# Designing a nanobody against a Lachnospiraceae ryanodine receptor Ryr domain-containing protein

Target sequence: MVEKETEKLSDNMWKDLEQIAENVHNAWAQERLRQGWRYGSIYDRTDKTHPSLIPYGDLTELEKQVDRETALQVIRSLIRLGYRIEKE

Starting nanobody, numbered sequentially along the chain: QVQLVESGGGSVQAGGSLRLSCAASGNTDILSAMGWFRQGPGKEREGVASILLALSTTYYTDSVKGRFTISQDNAKNTIYLQMNSLKPEDTAMYFCAGGNSGKFFVDDEDDVNYWGRGTQVTVSS

The two are predicted to dock like this:
């Protein structure tokens, strides 16, 4: 179903998706840091520690996949809303 | 806003099966992930299973791997949790969760943006 609702991304967008995913991660991390969260190896709501509060490049592949799919859903939502996306 | 409505809870004997459903309505295009959390008696709420909606990548907490299966029907904006080989320790209130960021995907409830009201699952020995 998801694949039927989205146009195949251009080769340029696939190459850029990793950079977009990093920006998604960085935005999330900046907000968590602003709220008083810090890195810790275990997610802990009381101490406000989160294992993903590290640079994007140090994330595991599963963690990076979270950010890639978030970015992809935003792009697909724009296309479904009728936007055309072109790279200059 | 997104509304999440669970169904399918109930009582079952140990070894039995149940299938939970969660239908999303409202501005569902903003959702990147959905999943299930549960809270047993006297316990903190914990993640059970999650699905990333774009490519159907799934995650399961260790205690349910091989017994539970999460899936989606994108046309209906609905996810399902098939629960097989149920044990008394699976007894809990089960909550549907949704996020506009997939960060809750690996058991991080503080990134959940939308919660359902929950559906009770009771497994008798």
């Amino acid at each position: 179903m998801v694949e039927k609702e989205t146009e195949k991304l251009s080769d340029n967008m696939w190459k850029d998706l990793e950079q977009i995913a990093e920006n998604v991660h960085n935005a999330w991390a900046q907000e968590r840091l602003r709220q008083g969260w810090r890195y810790g190896s275990i997610y802990d709501r009381t101490d406000k520690t989160h294992p993903s509060l590290i640079p994007y490049g140090d994330l595991t592949e599963l963690e990076k996949q979270v950010d890639r799919e978030t970015a992809l859903q935003v792009i697909r939502s724009l296309i479904r809303l009728g936007y055309r996306i072109e790279k200059e | 806003q997104v509304q999440l409505v669970e169904s399918g809870g109930g009582s079952v004997q140990a070894g039995g099966s149940l299938r939970l459903s969660c239908a999303a309505s409202g501005n569902t295009d903003i959702l990147s992930a959905m999943g299930w959390f549960r809270q047993g008696p006297g316990k903190e709420r914990e993640g059970v299973a999650s699905i990333l909606l774009a490519l159907s990548t799934t995650y399961y907490t260790d205690s349910v791997k091989g017994r539970f299966t999460i899936s989606q029907d994108n046309a209906k904006n609905t996810i399902y949790l098939q629960m097989n080989s149920l044990k008394p320790e699976d007894t809990a209130m089960y909550f549907c969760a949704g996020g506009n960021s997939g960060k809750f995907f690996v058991d991080d409830e503080d990134d959940v943006n939308y919660w359902g009201r929950g559906t009770q699952v009771t497994v008798s020995s």

All structures and binding effects here are computed predictions rather than laboratory measurements.

## L53E/A54G/L55V/D111E

The starting nanobody is the first reference. In its CDR2, L53 grazes the target's E69 and Q73, while A54 and L55 rest against E69 and L72. In CDR3, D111 hydrogen-bonds to target W28 and forms a salt bridge with R32.

Predicted binding worsens sharply with this candidate, and no reliable pose emerges. A new negative charge near E69 and smaller side chains beside it may contribute, but the substitutions cannot be judged separately.

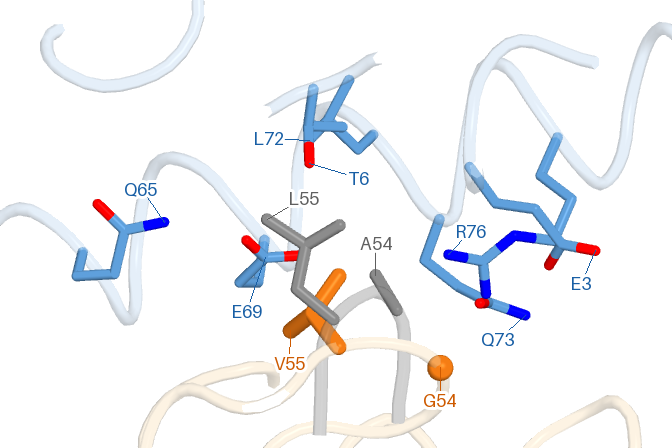
L55V and A54G near target E69, L72 and Q73, with old side chains gray, new ones orange and target residues blue. These views use one predicted model apiece and draw its polar contacts as dashes; a bond that most other predictions lack is treated as absent in the text.

## L31Y/A54I

Binder L31 hydrogen-bonds through its backbone to target Q73. Binder A54 lies against E69, L72 and Q73, with a backbone bond to R76.

The pair is predicted to stabilize the complex greatly and becomes the reference. Y31 keeps the backbone bond. I54 adds contact with target V2 and bonds to E69 through its backbone, as binder L53 now does, while L55 reaches target Q65 and R68. The larger hydrophobic side chain plausibly seats CDR2 better against the helix, though Y31 may share the credit.

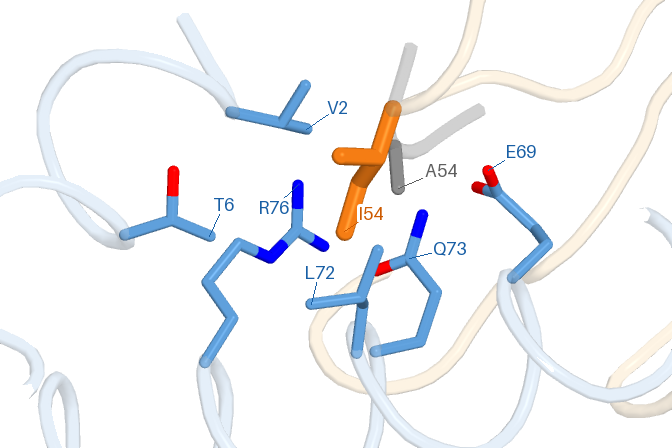
A54I among target V2, E69, L72, Q73 and R76.

## T28L/Y31R/T57R/D111N

Binder T28 has no lasting contact, Y31 bonds to target Q73, T57 to Q65, and D111 engages W28 and R32.

This candidate is predicted to bind far less well than the reference, and its placement is uncertain. Asparagine cannot form a salt bridge with R32, and the added arginines may sit poorly on an arginine-rich target.

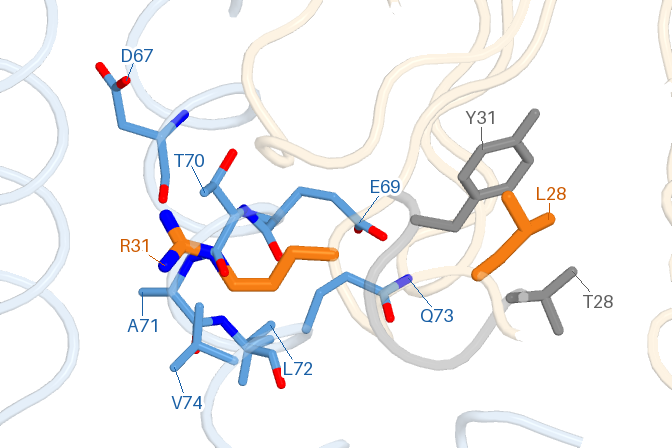
Y31R and T28L near target E69, T70 and Q73, with the candidate overlaid on the reference pose.

## S32A/I54L/L55G/N100V

Binder S32 and N100 only brush the target around T70. I54 and L55 cover E69 and L72, with L55 extending to Q65 and R68.

Modelled binding worsens. L54 still lies on the helix, but G55 retains only its backbone bond, and binder L53 and T57 lose their hydrogen bonds. Removing the leucine's broad nonpolar surface at 55 is a likely cost.

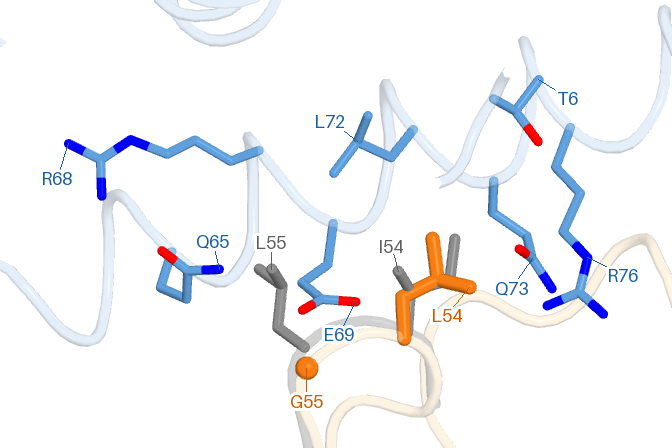
I54L and L55G beside target Q65, R68, E69 and L72.

## I30F/L52F/K103R/D110E

Binder I30 grazes target Q73, and L52 rests on Q65, V66 and E69. K103 bonds to H25, lies against W28 and V66, and pairs with D67. D110 engages Y43 and R45.

The computed outcome is a much less stable complex. F30 reaches target S77, but F52 loses Q65. Both salt bridges survive, while hydrogen bonds to H25, Y43 and W28 disappear. Keeping the charges may not be enough when the surrounding geometry changes.

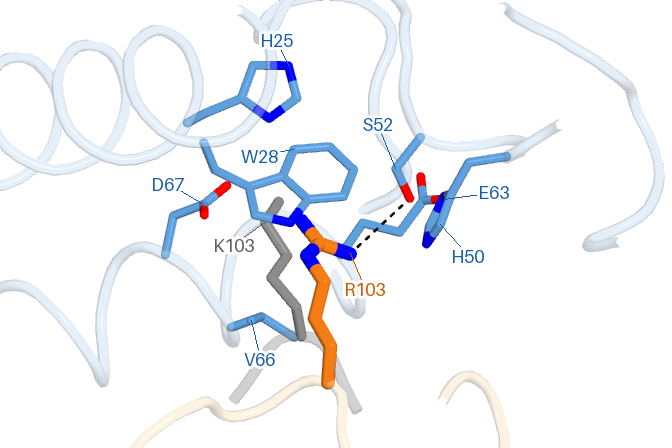
K103R near target H25, W28, V66 and D67.

## Y31L/K103R

Binder Y31 holds target Q73 through its backbone, while K103 sits among H25, W28, V66 and D67.

The pair makes the nanobody a poorer predicted binder than the reference. L31 bonds to target R76 instead. R103 keeps W28 and D67 but misses H25 and V66, and binder E109 and D111 lose their links to R45 and W28. The cost may lie in how this combination settles CDR3.

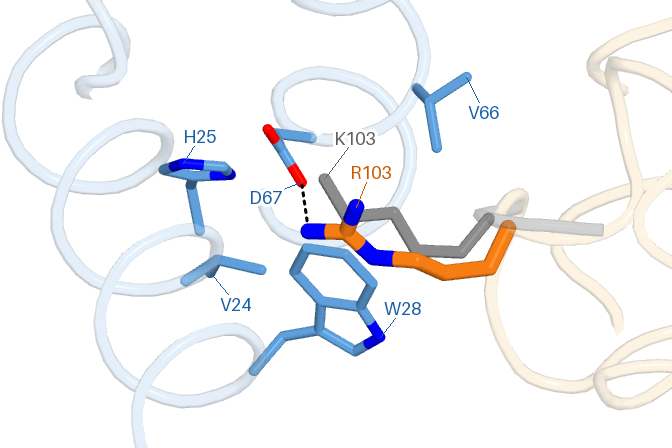
K103R beside target H25, W28 and D67.

## S32A/L52Q

Binder S32 lightly touches target E69, T70 and Q73, while L52 sits firmly on Q65, V66 and E69.

Predicted binding falls steeply, and the nanobody adopts a different pose. A32 has no lasting contact, and Q52 just skims target V66. A polar amide probably substitutes poorly for leucine on this partly hydrophobic patch.

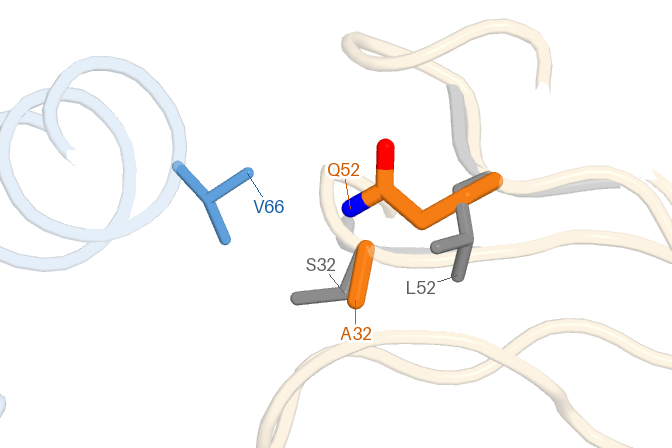
L52Q and S32A with target V66, the reference binder overlaid on the new pose.

## I30R/E109F

Binder I30 makes slight contact with target Q73, and E109 forms a salt bridge with R45.

These substitutions are predicted to destabilize the complex severely. The pose shifts, neither new residue holds a contact, and binder T57 and D110 lose hydrogen bonds. Adding a positive charge while removing a negative one may suit the target's arginines poorly.

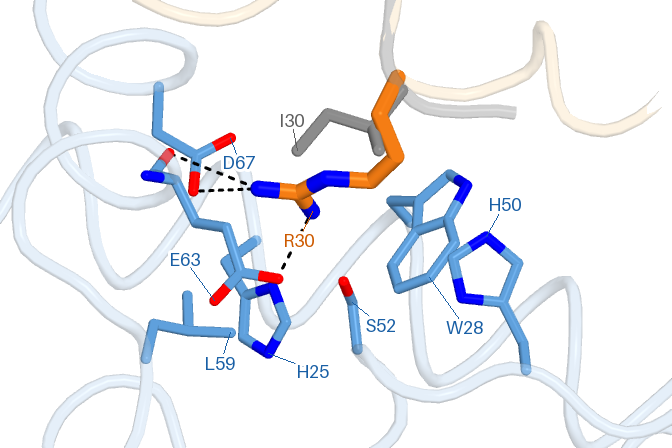
I30R with target H25, W28 and D67, the reference binder overlaid on the new pose.

## I30V/Y31E/L53D/D110Q

Binder I30 and Y31 meet target Q73, L53 bonds to E69 through its backbone, and D110 holds Y43 and R45.

In predicted binding, this candidate is far inferior to the reference, with no dependable pose. It again places an acid near target E69, and it removes a charged partner for R45. Either could be responsible.

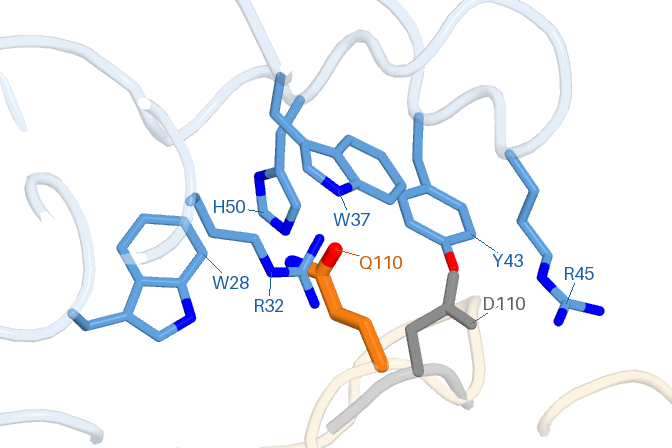
D110Q near target R32, Y43 and R45, with the candidate overlaid on the reference pose.

## S32A/K103R/F105A/D111E

Binder S32 skims the target helix, K103 pairs with D67, F105 covers L62 and V66, and D111 holds W28 and R32.

Predicted binding improves, and all four substitutions carry into the new reference. A32 settles against target Q73, while R103 and E111 preserve their salt bridges. A105 gives up most of its contact, but binder V106 moves onto V66 and S101 onto T70. Removing the ring may let CDR3 repack around the longer charged side chains. S32A, K103R and D111E each appeared in weaker candidates, so their context seems to matter.

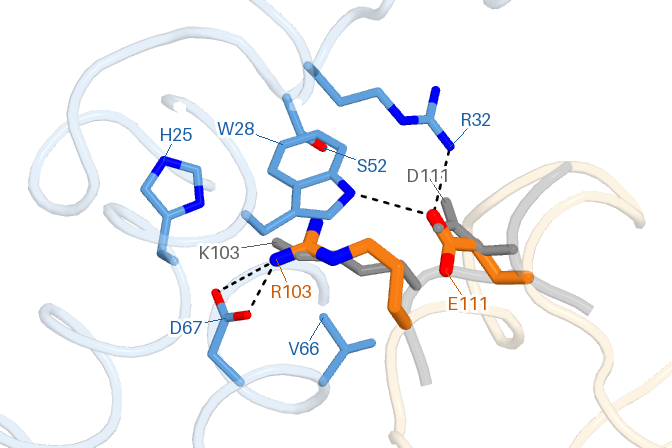
K103R and D111E with target H25, W28, R32 and D67.

## D29F/Y31L/F104M/D107G

Binder D29 forms a salt bridge with target R80 and backbone bonds to Q73 and S77. In this reference, Y31 bonds to R76, D107 bonds to H50, and F104 has no lasting contact.

The set is predicted to stabilize the complex and becomes the reference. F29 trades the salt bridge for packing against target S77, R80 and L81, and adds a backbone bond to R76. L31 keeps its bond, M104 and G107 stay clear, and binder D108 takes over H50. The ring's nonpolar contact is a plausible source of the gain, though it is not tested alone.

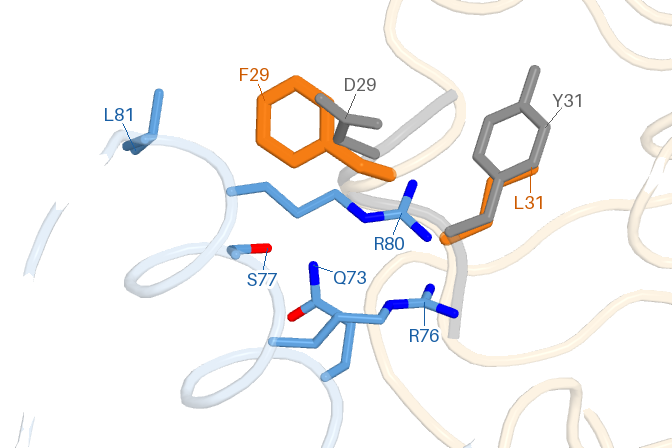
D29F and Y31L along target Q73, R76, S77, R80 and L81.

## L52V/L53G

Binder L52 now rests on target Q65 and E69, and L53 bonds to E69 through its backbone.

The pair leaves the nanobody a far weaker predicted binder than the reference. V52 loses Q65, G53 hardly meets E69, and CDR1 loses backbone bonds to R76. The two leucines may brace both loops against the helix.

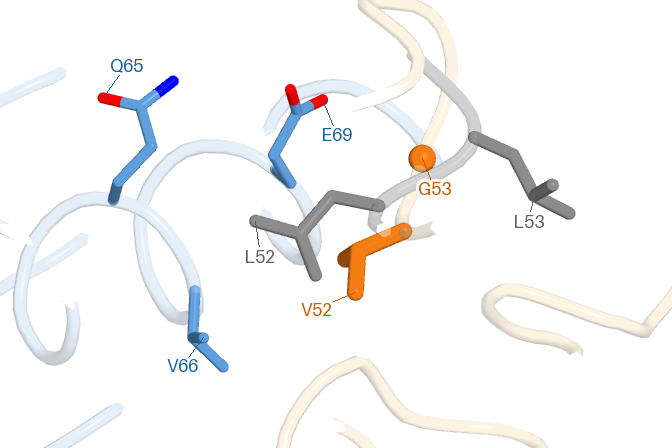
L52V and L53G facing target Q65, V66 and E69.

## L52H/L53N/Y59A/R103Y

Binder L52 and L53 meet target E69, and Y59 lies against L62 and bonds to its backbone. R103 pairs with D67, contacts W28 and V66, and in this reference bonds to H25.

Computed binding deteriorates greatly, leaving no trustworthy pose. Polar replacements for the leucines, the missing ring at 59 and the lost charge at 103 could all contribute.

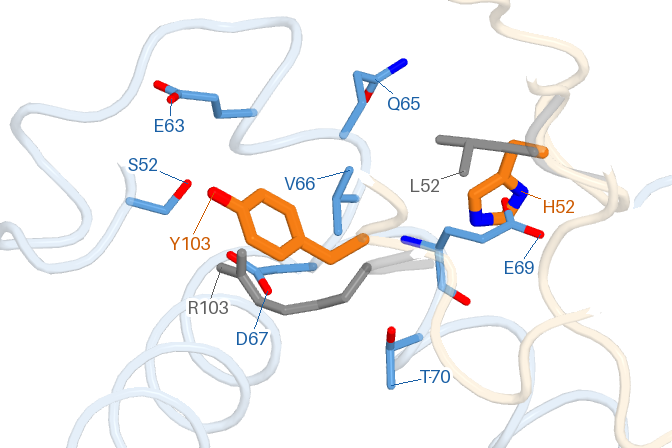
R103Y and L52H near target V66, D67 and E69, with the candidate overlaid on the reference pose.

## T28K/F29Y/R103K/E109D

Binder T28 grazes target R76, F29 covers S77, R80 and L81, R103 pairs with D67, and E109 brushes Y43 and R45.

The predicted stability of the complex is about unchanged, so the reference stays. K28 makes no lasting contact. Y29 keeps the backbone bonds but packs only on R80, K103 retains H25, W28 and D67, and D109 gains a salt bridge with R45. Small gains and losses may cancel.

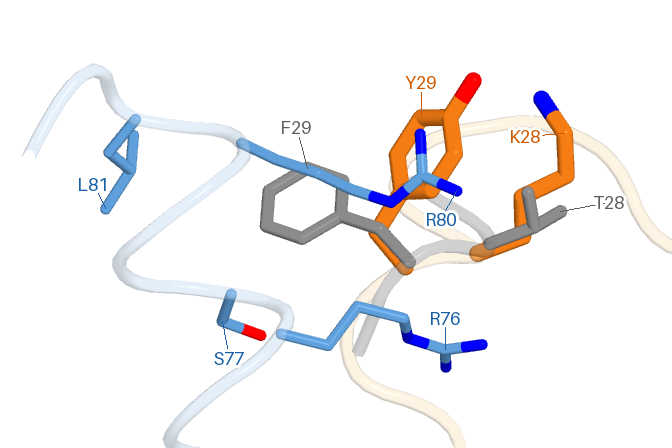
F29Y and T28K near target R76, S77, R80 and L81.

## D108L/D110N

Binder D108 pairs with target R32 and hydrogen-bonds to Y43 and H50. D110 pairs with R45 and also bonds to Y43.

The candidate is predicted to bind less well than the reference. L108 still lies against Y43 and H50, but N110 makes only glancing contacts. Neutral side chains apparently cannot replace the lost salt bridges and hydrogen bonds.

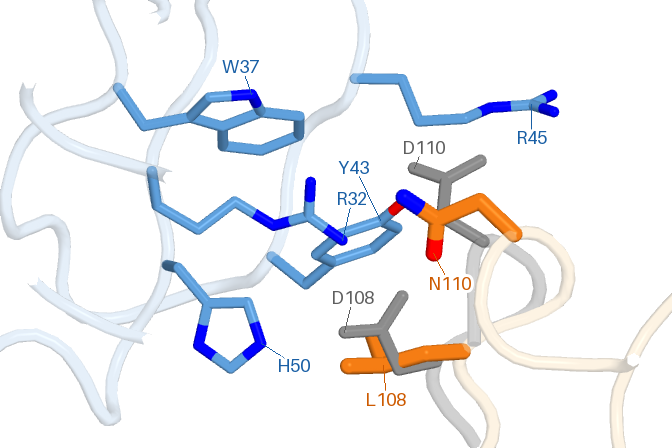
D108L and D110N among target R32, Y43, R45 and H50.

## F29M/L52M/L55V/Y59L

Binder F29 covers target S77, R80 and L81, and L52 meets Q65 and E69. L55 spans T6, Q65, R68, E69 and L72, while Y59 holds L62.

Modelled binding weakens. Both methionines preserve the packing, but V55 packs only on Q65, and L59 cannot bond to the backbone of L62. Binder D108 also loses bonds to R32 and Y43. As with glycine earlier, a shorter side chain at 55 is a likely cost.

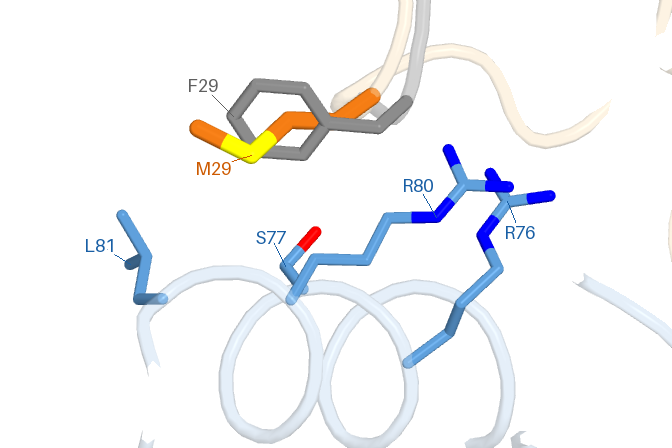
F29M against target R76, S77, R80 and L81.

## F29Y/A32L/L52H/N100H

Binder F29 lies beside target R80, A32 rests on Q73, L52 meets Q65 and E69, and N100 grazes Q73.

The predicted outcome is a strongly destabilized complex without a convincing pose. F29Y was tolerated earlier, so suspicion falls on the others, particularly crowding at 32 and a polar ring at 52.

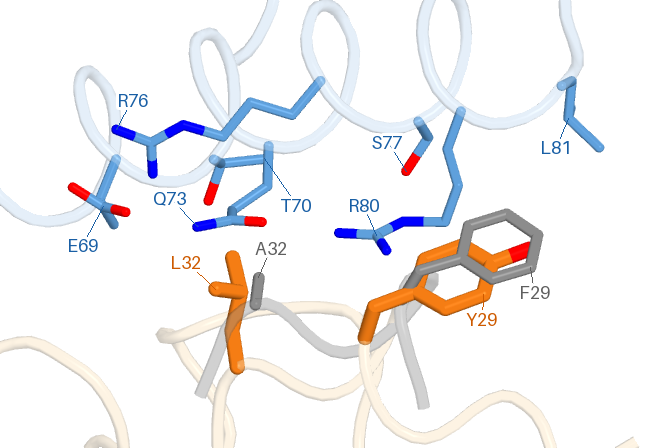
F29Y and A32L near target Q73, S77 and R80, with the rest of the nearby helix residues.

## F29S/L31Y/S56M/D108F

Binder F29 and L31 hold the target helix around R76, S56 brushes K4, and D108 bonds to R32, Y43 and H50.

This candidate falls below the reference in predicted binding. S29 keeps only the backbone bond to Q73, and Y31 barely reaches the helix. M56 finds target M1, F108 lies against Y43, H50 and P51, and binder D110 picks up R32. These additions apparently fail to offset the loosened CDR1 and the lost polar bonds at 108.

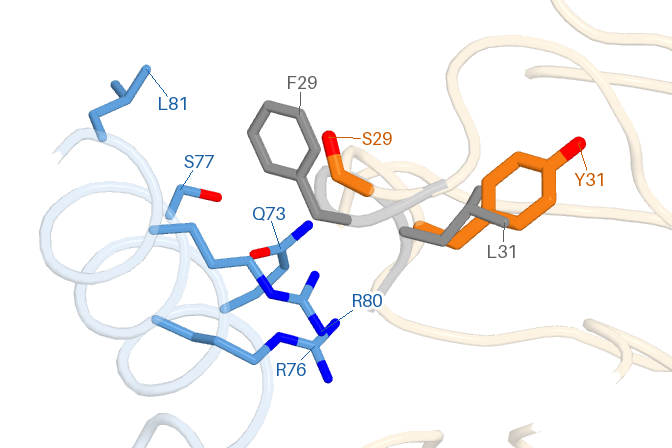
F29S and L31Y beside target Q73, R76, S77, R80 and L81.

## The resulting design

The best design overall carries D29F/S32A/A54I/K103R/F104M/F105A/D107G/D111E, with position 31 back to leucine. Its interface is confidently modelled, and it is predicted to bind far better than the starting nanobody.

Final sequence: QVQLVESGGGSVQAGGSLRLSCAASGNTFILAAMGWFRQGPGKEREGVASILLILSTTYYTDSVKGRFTISQDNAKNTIYLQMNSLKPEDTAMYFCAGGNSGRMAVGDEDEVNYWGRGTQVTVSS

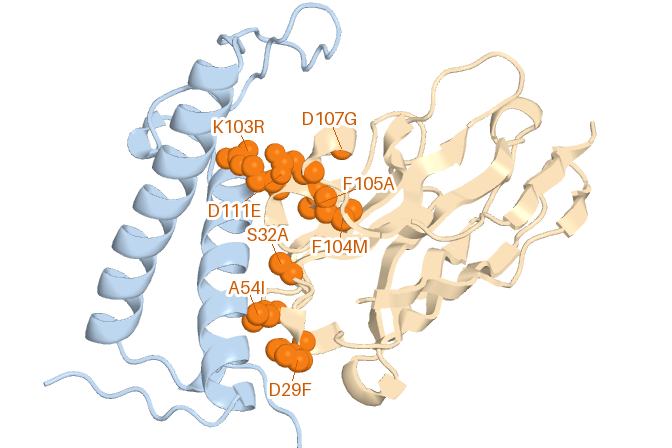
The final complex, with the target pale blue, the binder pale orange and side chains that differ from the start as orange spheres.

## What this target wants

Along the target helix from L62 to L81, the predictions favor hydrophobic side chains supported by backbone hydrogen bonds. In the binder, that means an aromatic ring at 29 against R80, a small residue at 32, leucines at 52, 53 and 55, isoleucine at 54, and tyrosine at 59 beside L62.

In CDR3, they favor complementary charges: arginine or lysine at 103 for target D67, and acids at 108, 110 and 111 for R32, R45 and the neighboring Y43, H50 and W28.

The predictions argue against neutralizing those charges, shortening the leucine at 55, or replacing those at 52 and 53 with small or polar residues. Every candidate changes several positions at once, so these preferences are inferences from combinations.